Engineer: The target is a DUF4298 domain-containing protein from Enterococcus: MEDYRHIVEQEKTLNAYEVKLKELSQLLDFFEENRPGFQALMDYYTSEQRMHDLEDDHSGRLPEGLHRGVLSEDLIYNCYSDYREQSIRMLEIATHFFKEV

The starting minibinder is: FEELYRALKSWPPTTPDGETQHRVNTYRIGRTLERLRAARAAGDAEEVARAAKRLRFRARQFLRVARRDGSFGDEPPGVDELLAEPQ

Here is the predicted structure of the unmutated complex.
Amino acid sequence: MEDYRHIVEQEKTLNAYEVKLKELSQLLDFFEENRPGFQALMDYYTSEQRMHDLEDDHSGRLPEGLHRGVLSEDLIYNCYSDYREQSIRMLEIATHFFKEV
Amino acid sequence: FEELYRALKSWPPTTPDGETQHRVNTYRIGRTLERLRAARAAGDAEEVARAAKRLRFRARQFLRVARRDGSFGDEPPGVDELLAEPQ
Repeated sequence: MEDYRHIVEQEKTLNAYEVKLKELSQLLDFFEENRPGFQALMDYYTSEQRMHDLEDDHSGRLPEGLHRGVLSEDLIYNCYSDYREQSIRMLEIATHFFKEV
Repeated sequence: FEELYRALKSWPPTTPDGETQHRVNTYRIGRTLERLRAARAAGDAEEVARAAKRLRFRARQFLRVARRDGSFGDEPPGVDELLAEPQ
């Protein structure tokens, strides 16, 4: 019986890459478009303004319903650390592509 | 810990990535050192121990990444010895 399983398998791989490349494009658009926003977050982390906001939080002056993860000890730092490590991972993946494809 | 902080603060970054690493890490370590100083002044032995442990962890975390990635100039002498010193 003539068996076209090799075509089916290649078609699955093609379709998976088409889907994932569209998803990746949308993610990359976010990071590229939001560079100024991330820079502002990093500037805020070590800023005099954040020191004042921490004092306001400690003194109970912030509205009770205000989300304040940016005033936590580690959330901004962890976001920076994760973003930096994911950026290294992206370089490694890109390197593999150019070495083998 | 004061000498450790001064050493890390003086360690020159050589790239924009290193500048960001240096800024965020020395800020974070400096804030921990302030807490350690306040705890010592208050005689709060439990908080001294907690702040010292946190300070060592954060300094080691900074050193590990900075050494791995090479975004800094010549490392100040004696950093590992300063980390090991009893407090």

Analyst: All structures and binding outcomes here are predicted from modeled complexes, not measured.

Engineer: The first round makes Q21Y in binder helix 2, with R58H and D69Q in helix 3. Q21 grazes target Y80 and R84, R58 salt-bridges target E73 and D74, and D69 pairs with R84. Does this favour binding?

Analyst: It strongly disfavours predicted binding, and no reliable complex emerges. Removing charges that complement the target may be responsible.

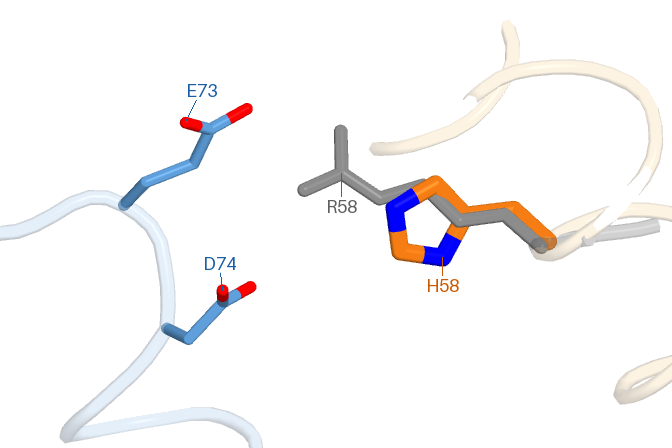
R58H overlaid on the earlier pose by target E73 and D74, with the old side chain gray, the new orange and target residues blue. Only one of the repeated predictions is pictured each time, with dashes for its possible hydrogen bonds; a bond that most other predictions lack is treated as absent in the text.

Engineer: Is Q21E with R28L favourable? R28, in helix 2, pairs with target D74 and leans on Y77.

Analyst: No, highly unfavourable in prediction, with placement uncertain. Leucine cannot form that salt bridge, though Q21E may contribute.

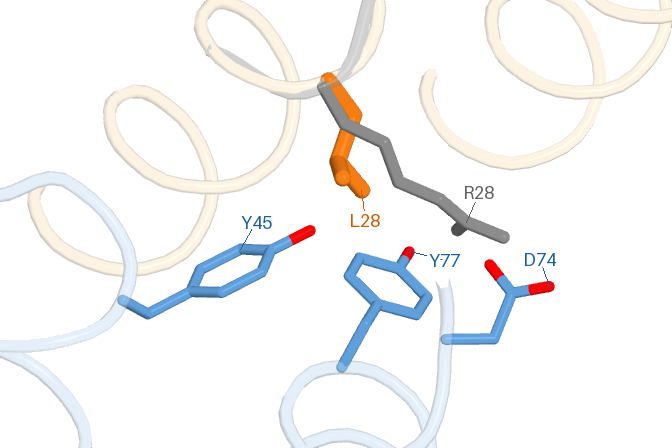
R28L overlaid on the earlier pose near target Y45, D74 and Y77.

Engineer: Would R23E and N25D, in helix 2, make the complex more or less stable? R23 pairs with target D43 and hydrogen-bonds to T46 and M42's backbone; N25 hydrogen-bonds to target Y77.

Analyst: Much less stable, by prediction, without a dependable pose. Glutamate would probably repel D43.

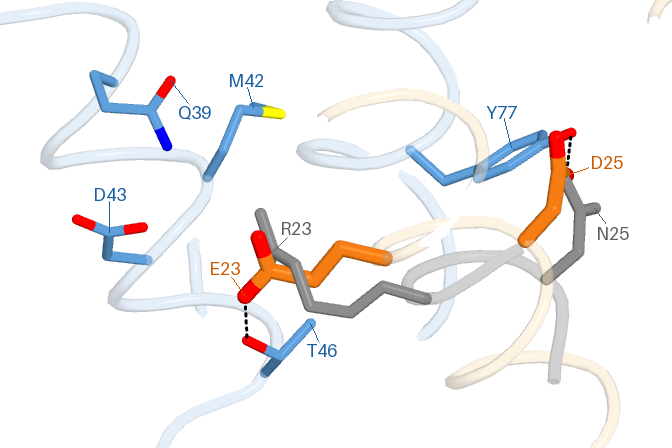
R23E and N25D with target Q39, M42, D43, T46 and Y77.

Engineer: How does R23E look with N25T instead?

Analyst: Very poor; predicted binding deteriorates and placement is again unresolved. The shared charge reversal is suspect, but both variants also lose N25.

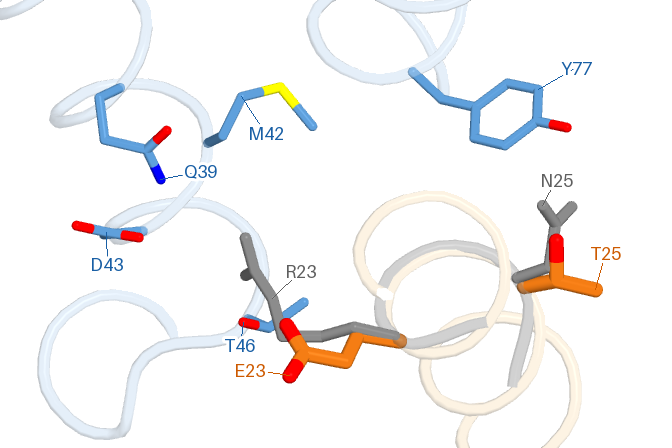
R23E and N25T overlaid on the earlier pose by target Q39, M42, D43, T46 and Y77.

Engineer: Are Q21A, R23Q and D69N, at positions already described, an upgrade or a downgrade?

Analyst: A predicted downgrade. Q23 hydrogen-bonds to target Q39, M42, D43 and T46, and A21 skims Y80. However, N69 disengages and binder D17 also loses target R84, suggesting the new bonds cannot replace the salt bridges.

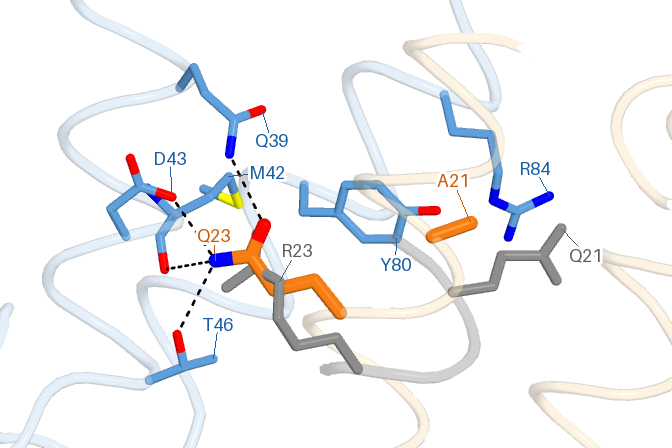
R23Q and Q21A with target Q39, M42, D43, T46, Y80 and R84.

Engineer: Do V24M, E46A and R58K favour binding? V24, in helix 2, nestles among target M42, Y45, Y77 and Y80; E46, in helix 3, has no lasting contact.

Analyst: They favour predicted binding and become the baseline. M24 keeps those neighbours, A46 stays clear, and K58 pairs only with E73. Binder Q21 and Y27 gain backbone-mediated hydrogen bonds with target Y80 and Y45, respectively. Longer, flexible methionine may fill the hydrophobic patch better.

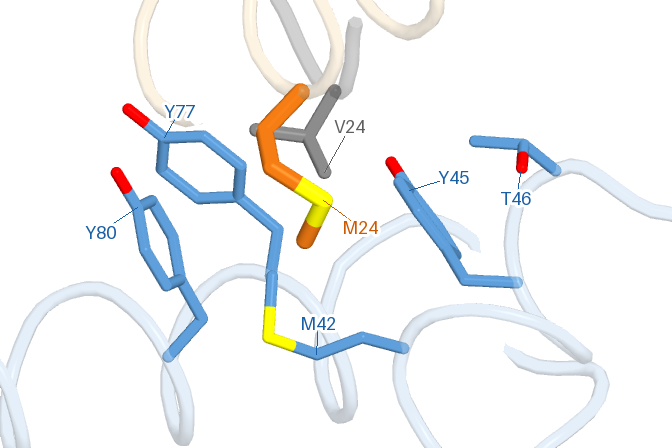
V24M among target M42, Y45, T46, Y77 and Y80.

Engineer: Are D17R, N25S and R68Q favourable? D17, in helix 2, pairs with target R84; R68, in helix 3, pairs with target E85 while sitting near R84.

Analyst: No, predicted binding falls sharply. R17 puts positive charge beside R84, S25 only brushes Y77, and Q68 disengages. Repulsion and lost polar bonds could all contribute.

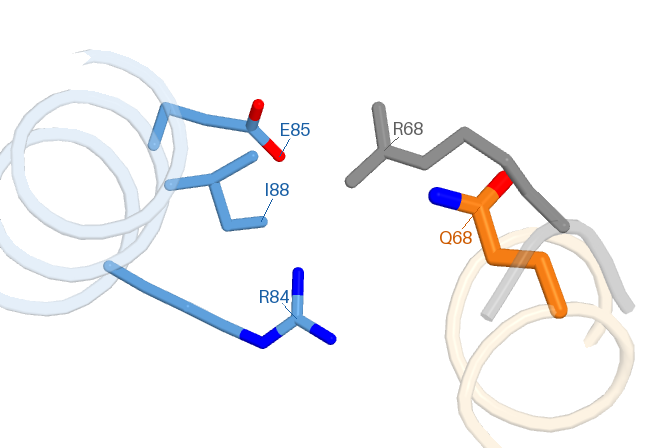
R68Q near target R84, E85 and I88.

Engineer: Would Q21V and R54K change stability? Q21 now rests against target R84, its backbone bonded to Y80; R54, in helix 3, pairs with target E73.

Analyst: The modeled complex is about equally stable, so the baseline stays. Both keep their contacts, plausibly because a backbone bond needs no particular side chain and lysine remains positive. Binder R23 loses its D43 bridge.

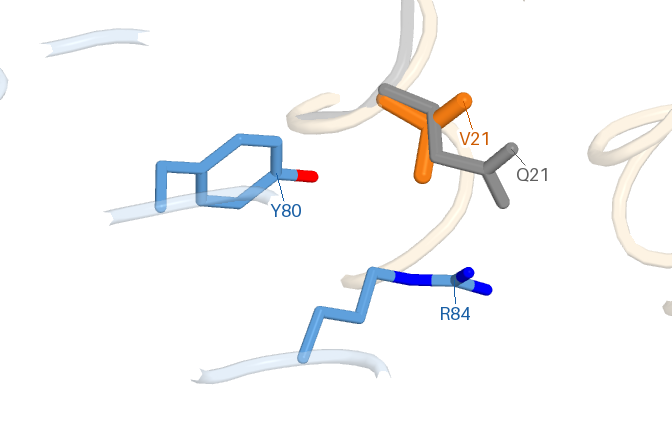
Q21V beside target Y80 and R84.

Engineer: How do Q21V and R54K look with F57E added? F57, in helix 3, has no stable target contact.

Analyst: Poor; predicted binding deteriorates, and F57E is the only difference from the previous round. E57 stays unengaged, but K54 now only grazes E73. The new acid may compete for that lysine.

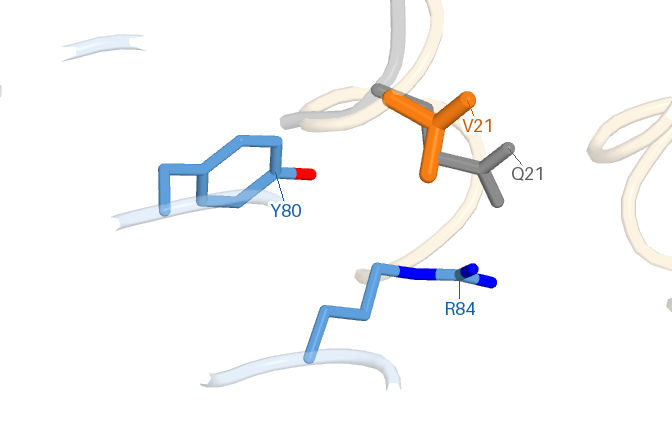
Q21V with target Y80 and R84.

Engineer: Upgrade or downgrade for T20S, R23Y and V65T? T20, in helix 2, rests on target Y80; R23 engages D43 and T46; V65, in helix 3, skims target R84 and E85.

Analyst: A large predicted downgrade. S20 hydrogen-bonds to Y80, Y23 holds T46, and T65 remains peripheral. The D43 bridge and binder Y27's bond to Y45 disappear, so perhaps the bulky ring disturbs the fit.

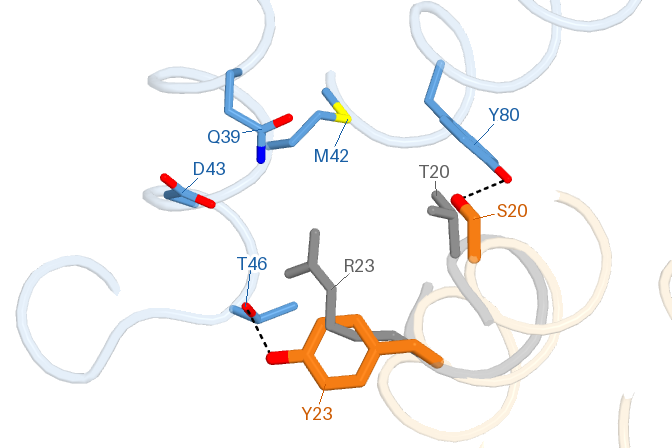
R23Y and T20S with target Q39, M42, D43, T46 and Y80.

Engineer: Do D17W, N25Q and D69I favour binding? They replace both aspartates at target R84 and the asparagine against Y77.

Analyst: They strongly disfavour predicted binding, leaving no trustworthy arrangement. Hydrophobic side chains cannot balance R84's charge, a likely cause, though glutamine may also fit badly.

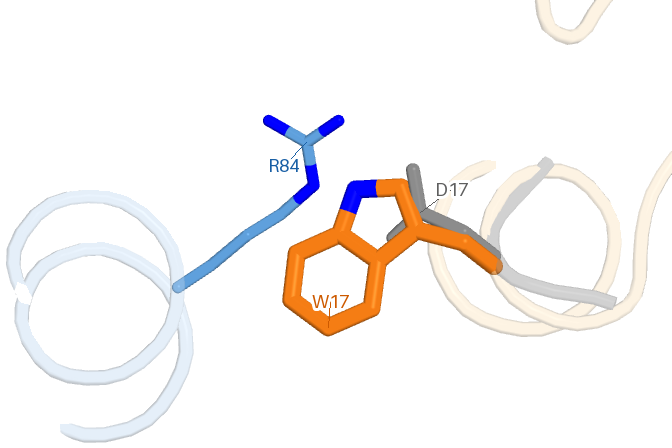
D17W overlaid on the earlier pose beside target R84.

Engineer: Are F1M, T26V and R54K favourable? Neither F1, at the N-terminus, nor T26, in helix 2, holds the target; R54 pairs with E73.

Analyst: Yes, favourable in prediction, and this becomes the baseline. K54 keeps the bridge while M1 and V26 remain unengaged, so contacts don't explain the gain.

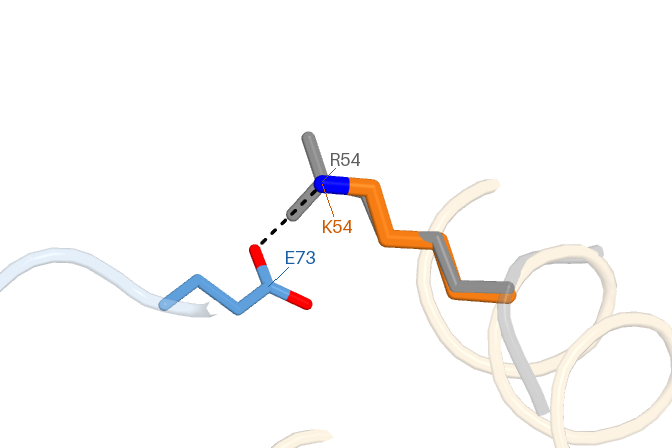
R54K beside target E73.

Engineer: Would A51L and F57E in helix 3, with P77E in a loop, alter stability? None of these binder positions steadily touches the target.

Analyst: Predicted stability is about equal, and the baseline stands. All remain unengaged, while binder T20 gains contact with target M42. F57E's earlier cost therefore seems context-dependent.

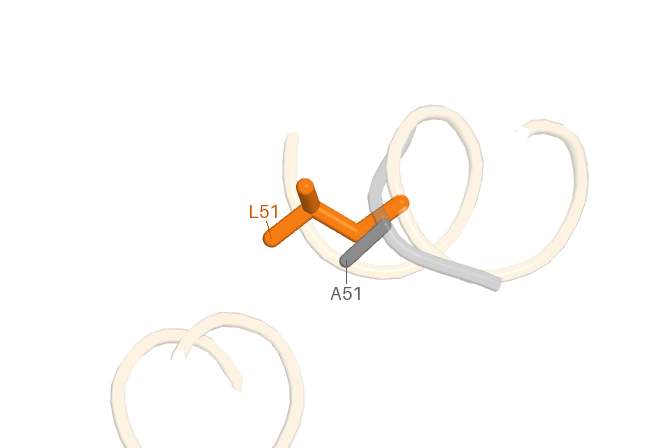
A51L, with no target residue close enough to draw.

Engineer: How do Y27I, R31K and Q61F look? In helix 2, Y27 lies against target Y45 and T46, bonding to Y45's backbone, and R31 rests on target M51. Q61, in helix 3, grazes Y77.

Analyst: Very poor for predicted binding. F61 settles against Y77 and I27 keeps its packing, but the hydrogen bond goes, and K31 leaves M51 to brush target L54. Tyrosine's hydroxyl and arginine's reach may both matter.

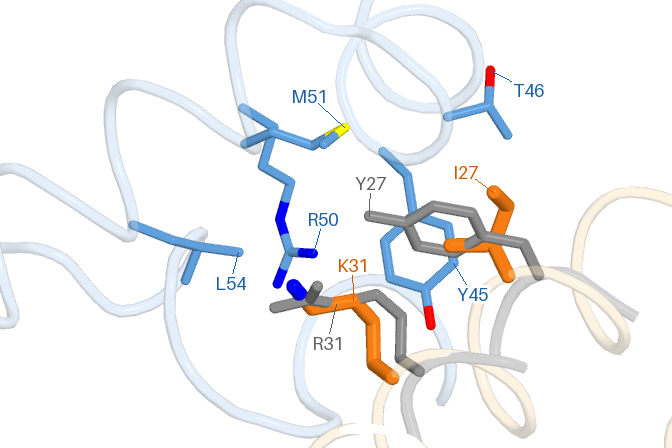
Y27I and R31K with target Y45, T46, R50, M51 and L54.

Engineer: Is reverting with M24V and K58R an upgrade? M24 occupies the target's tyrosine-rich patch, and K58 pairs with E73.

Analyst: A predicted downgrade, although V24 keeps the same neighbours and R58 regains D74. Binder Y27's hydrogen bond moves from target Y45 to R50. This supports M24 and K58 as a pair, without separating them.

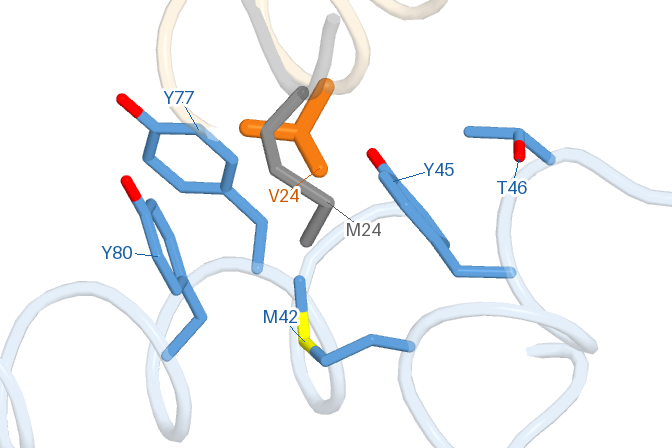
M24V among target M42, Y45, T46, Y77 and Y80.

Engineer: Does Q21V with S71I favour binding? Q21 contacts target Y80 and R84; S71, in a binder loop, lightly touches R84.

Analyst: It favours predicted binding and becomes the baseline. V21 and I71 preserve those contacts, leaving the gain unexplained. Q21V's neutral showing alongside R54K hints at isoleucine, but the baseline differed then.

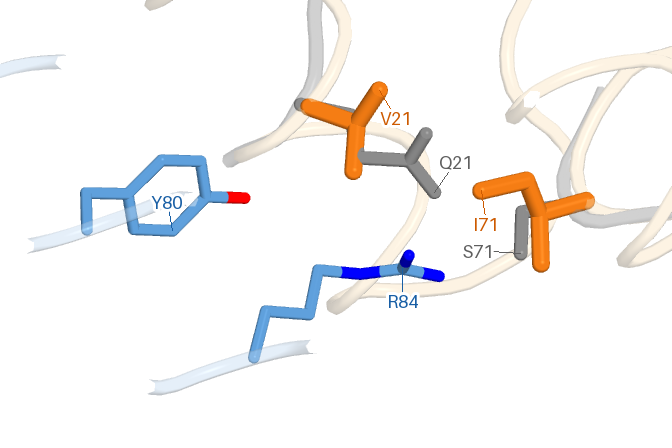
Q21V and S71I near target Y80 and R84.

Engineer: Are V21K, R31S and R35Y favourable? V21 lies against target R84 and R31 against M51; R35, in helix 2, pairs with target E73.

Analyst: No, markedly unfavourable in prediction. K21 keeps the backbone bond to Y80 but brings like charge near R84, while S31 and Y35 lose contact. Each could plausibly hurt.

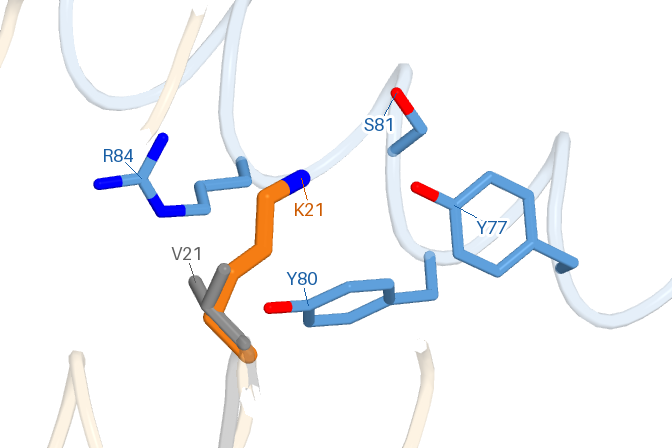
V21K with target Y77, Y80, S81 and R84.

Engineer: Which design is best overall?

Analyst: The one carrying F1M, Q21V, V24M, T26V, E46A, R54K, R58K and S71I, predicted to bind far better than the start, with a confidently modeled interface: MEELYRALKSWPPTTPDGETVHRMNVYRIGRTLERLRAARAAGDAAEVARAAKKLRFKARQFLRVARRDGIFGDEPPGVDELLAEPQ

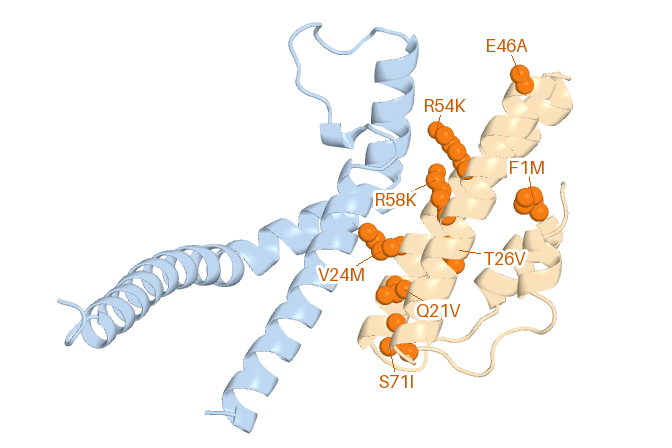
The final complex, with the target pale blue, the binder pale orange and changed side chains as orange spheres.

Engineer: What does this target want from a binder?

Analyst: The predictions favour a hydrophobic centre flanked by complementary charges. Binder helix 2 supplies M24 against target M42, Y45, Y77 and Y80, with compact T20 and V21 nearby. Hydrogen-bonding side chains surround it: binder R23 to target T46, N25 to Y77, and Y27 to Y45's backbone, while long R31 reaches M51.

The target's E73 and D74 suit positive partners, here R28, R35, K54 and K58. Its R84 suits the acids D17 and D69, and its E85 pairs with R68.

The predictions argue against stripping those charges, adding positive residues at binder 17 or 21, putting an acid at 23, or replacing N25, Y27 or R31. Because substitutions came in groups, these preferences are inferences rather than single-residue rules.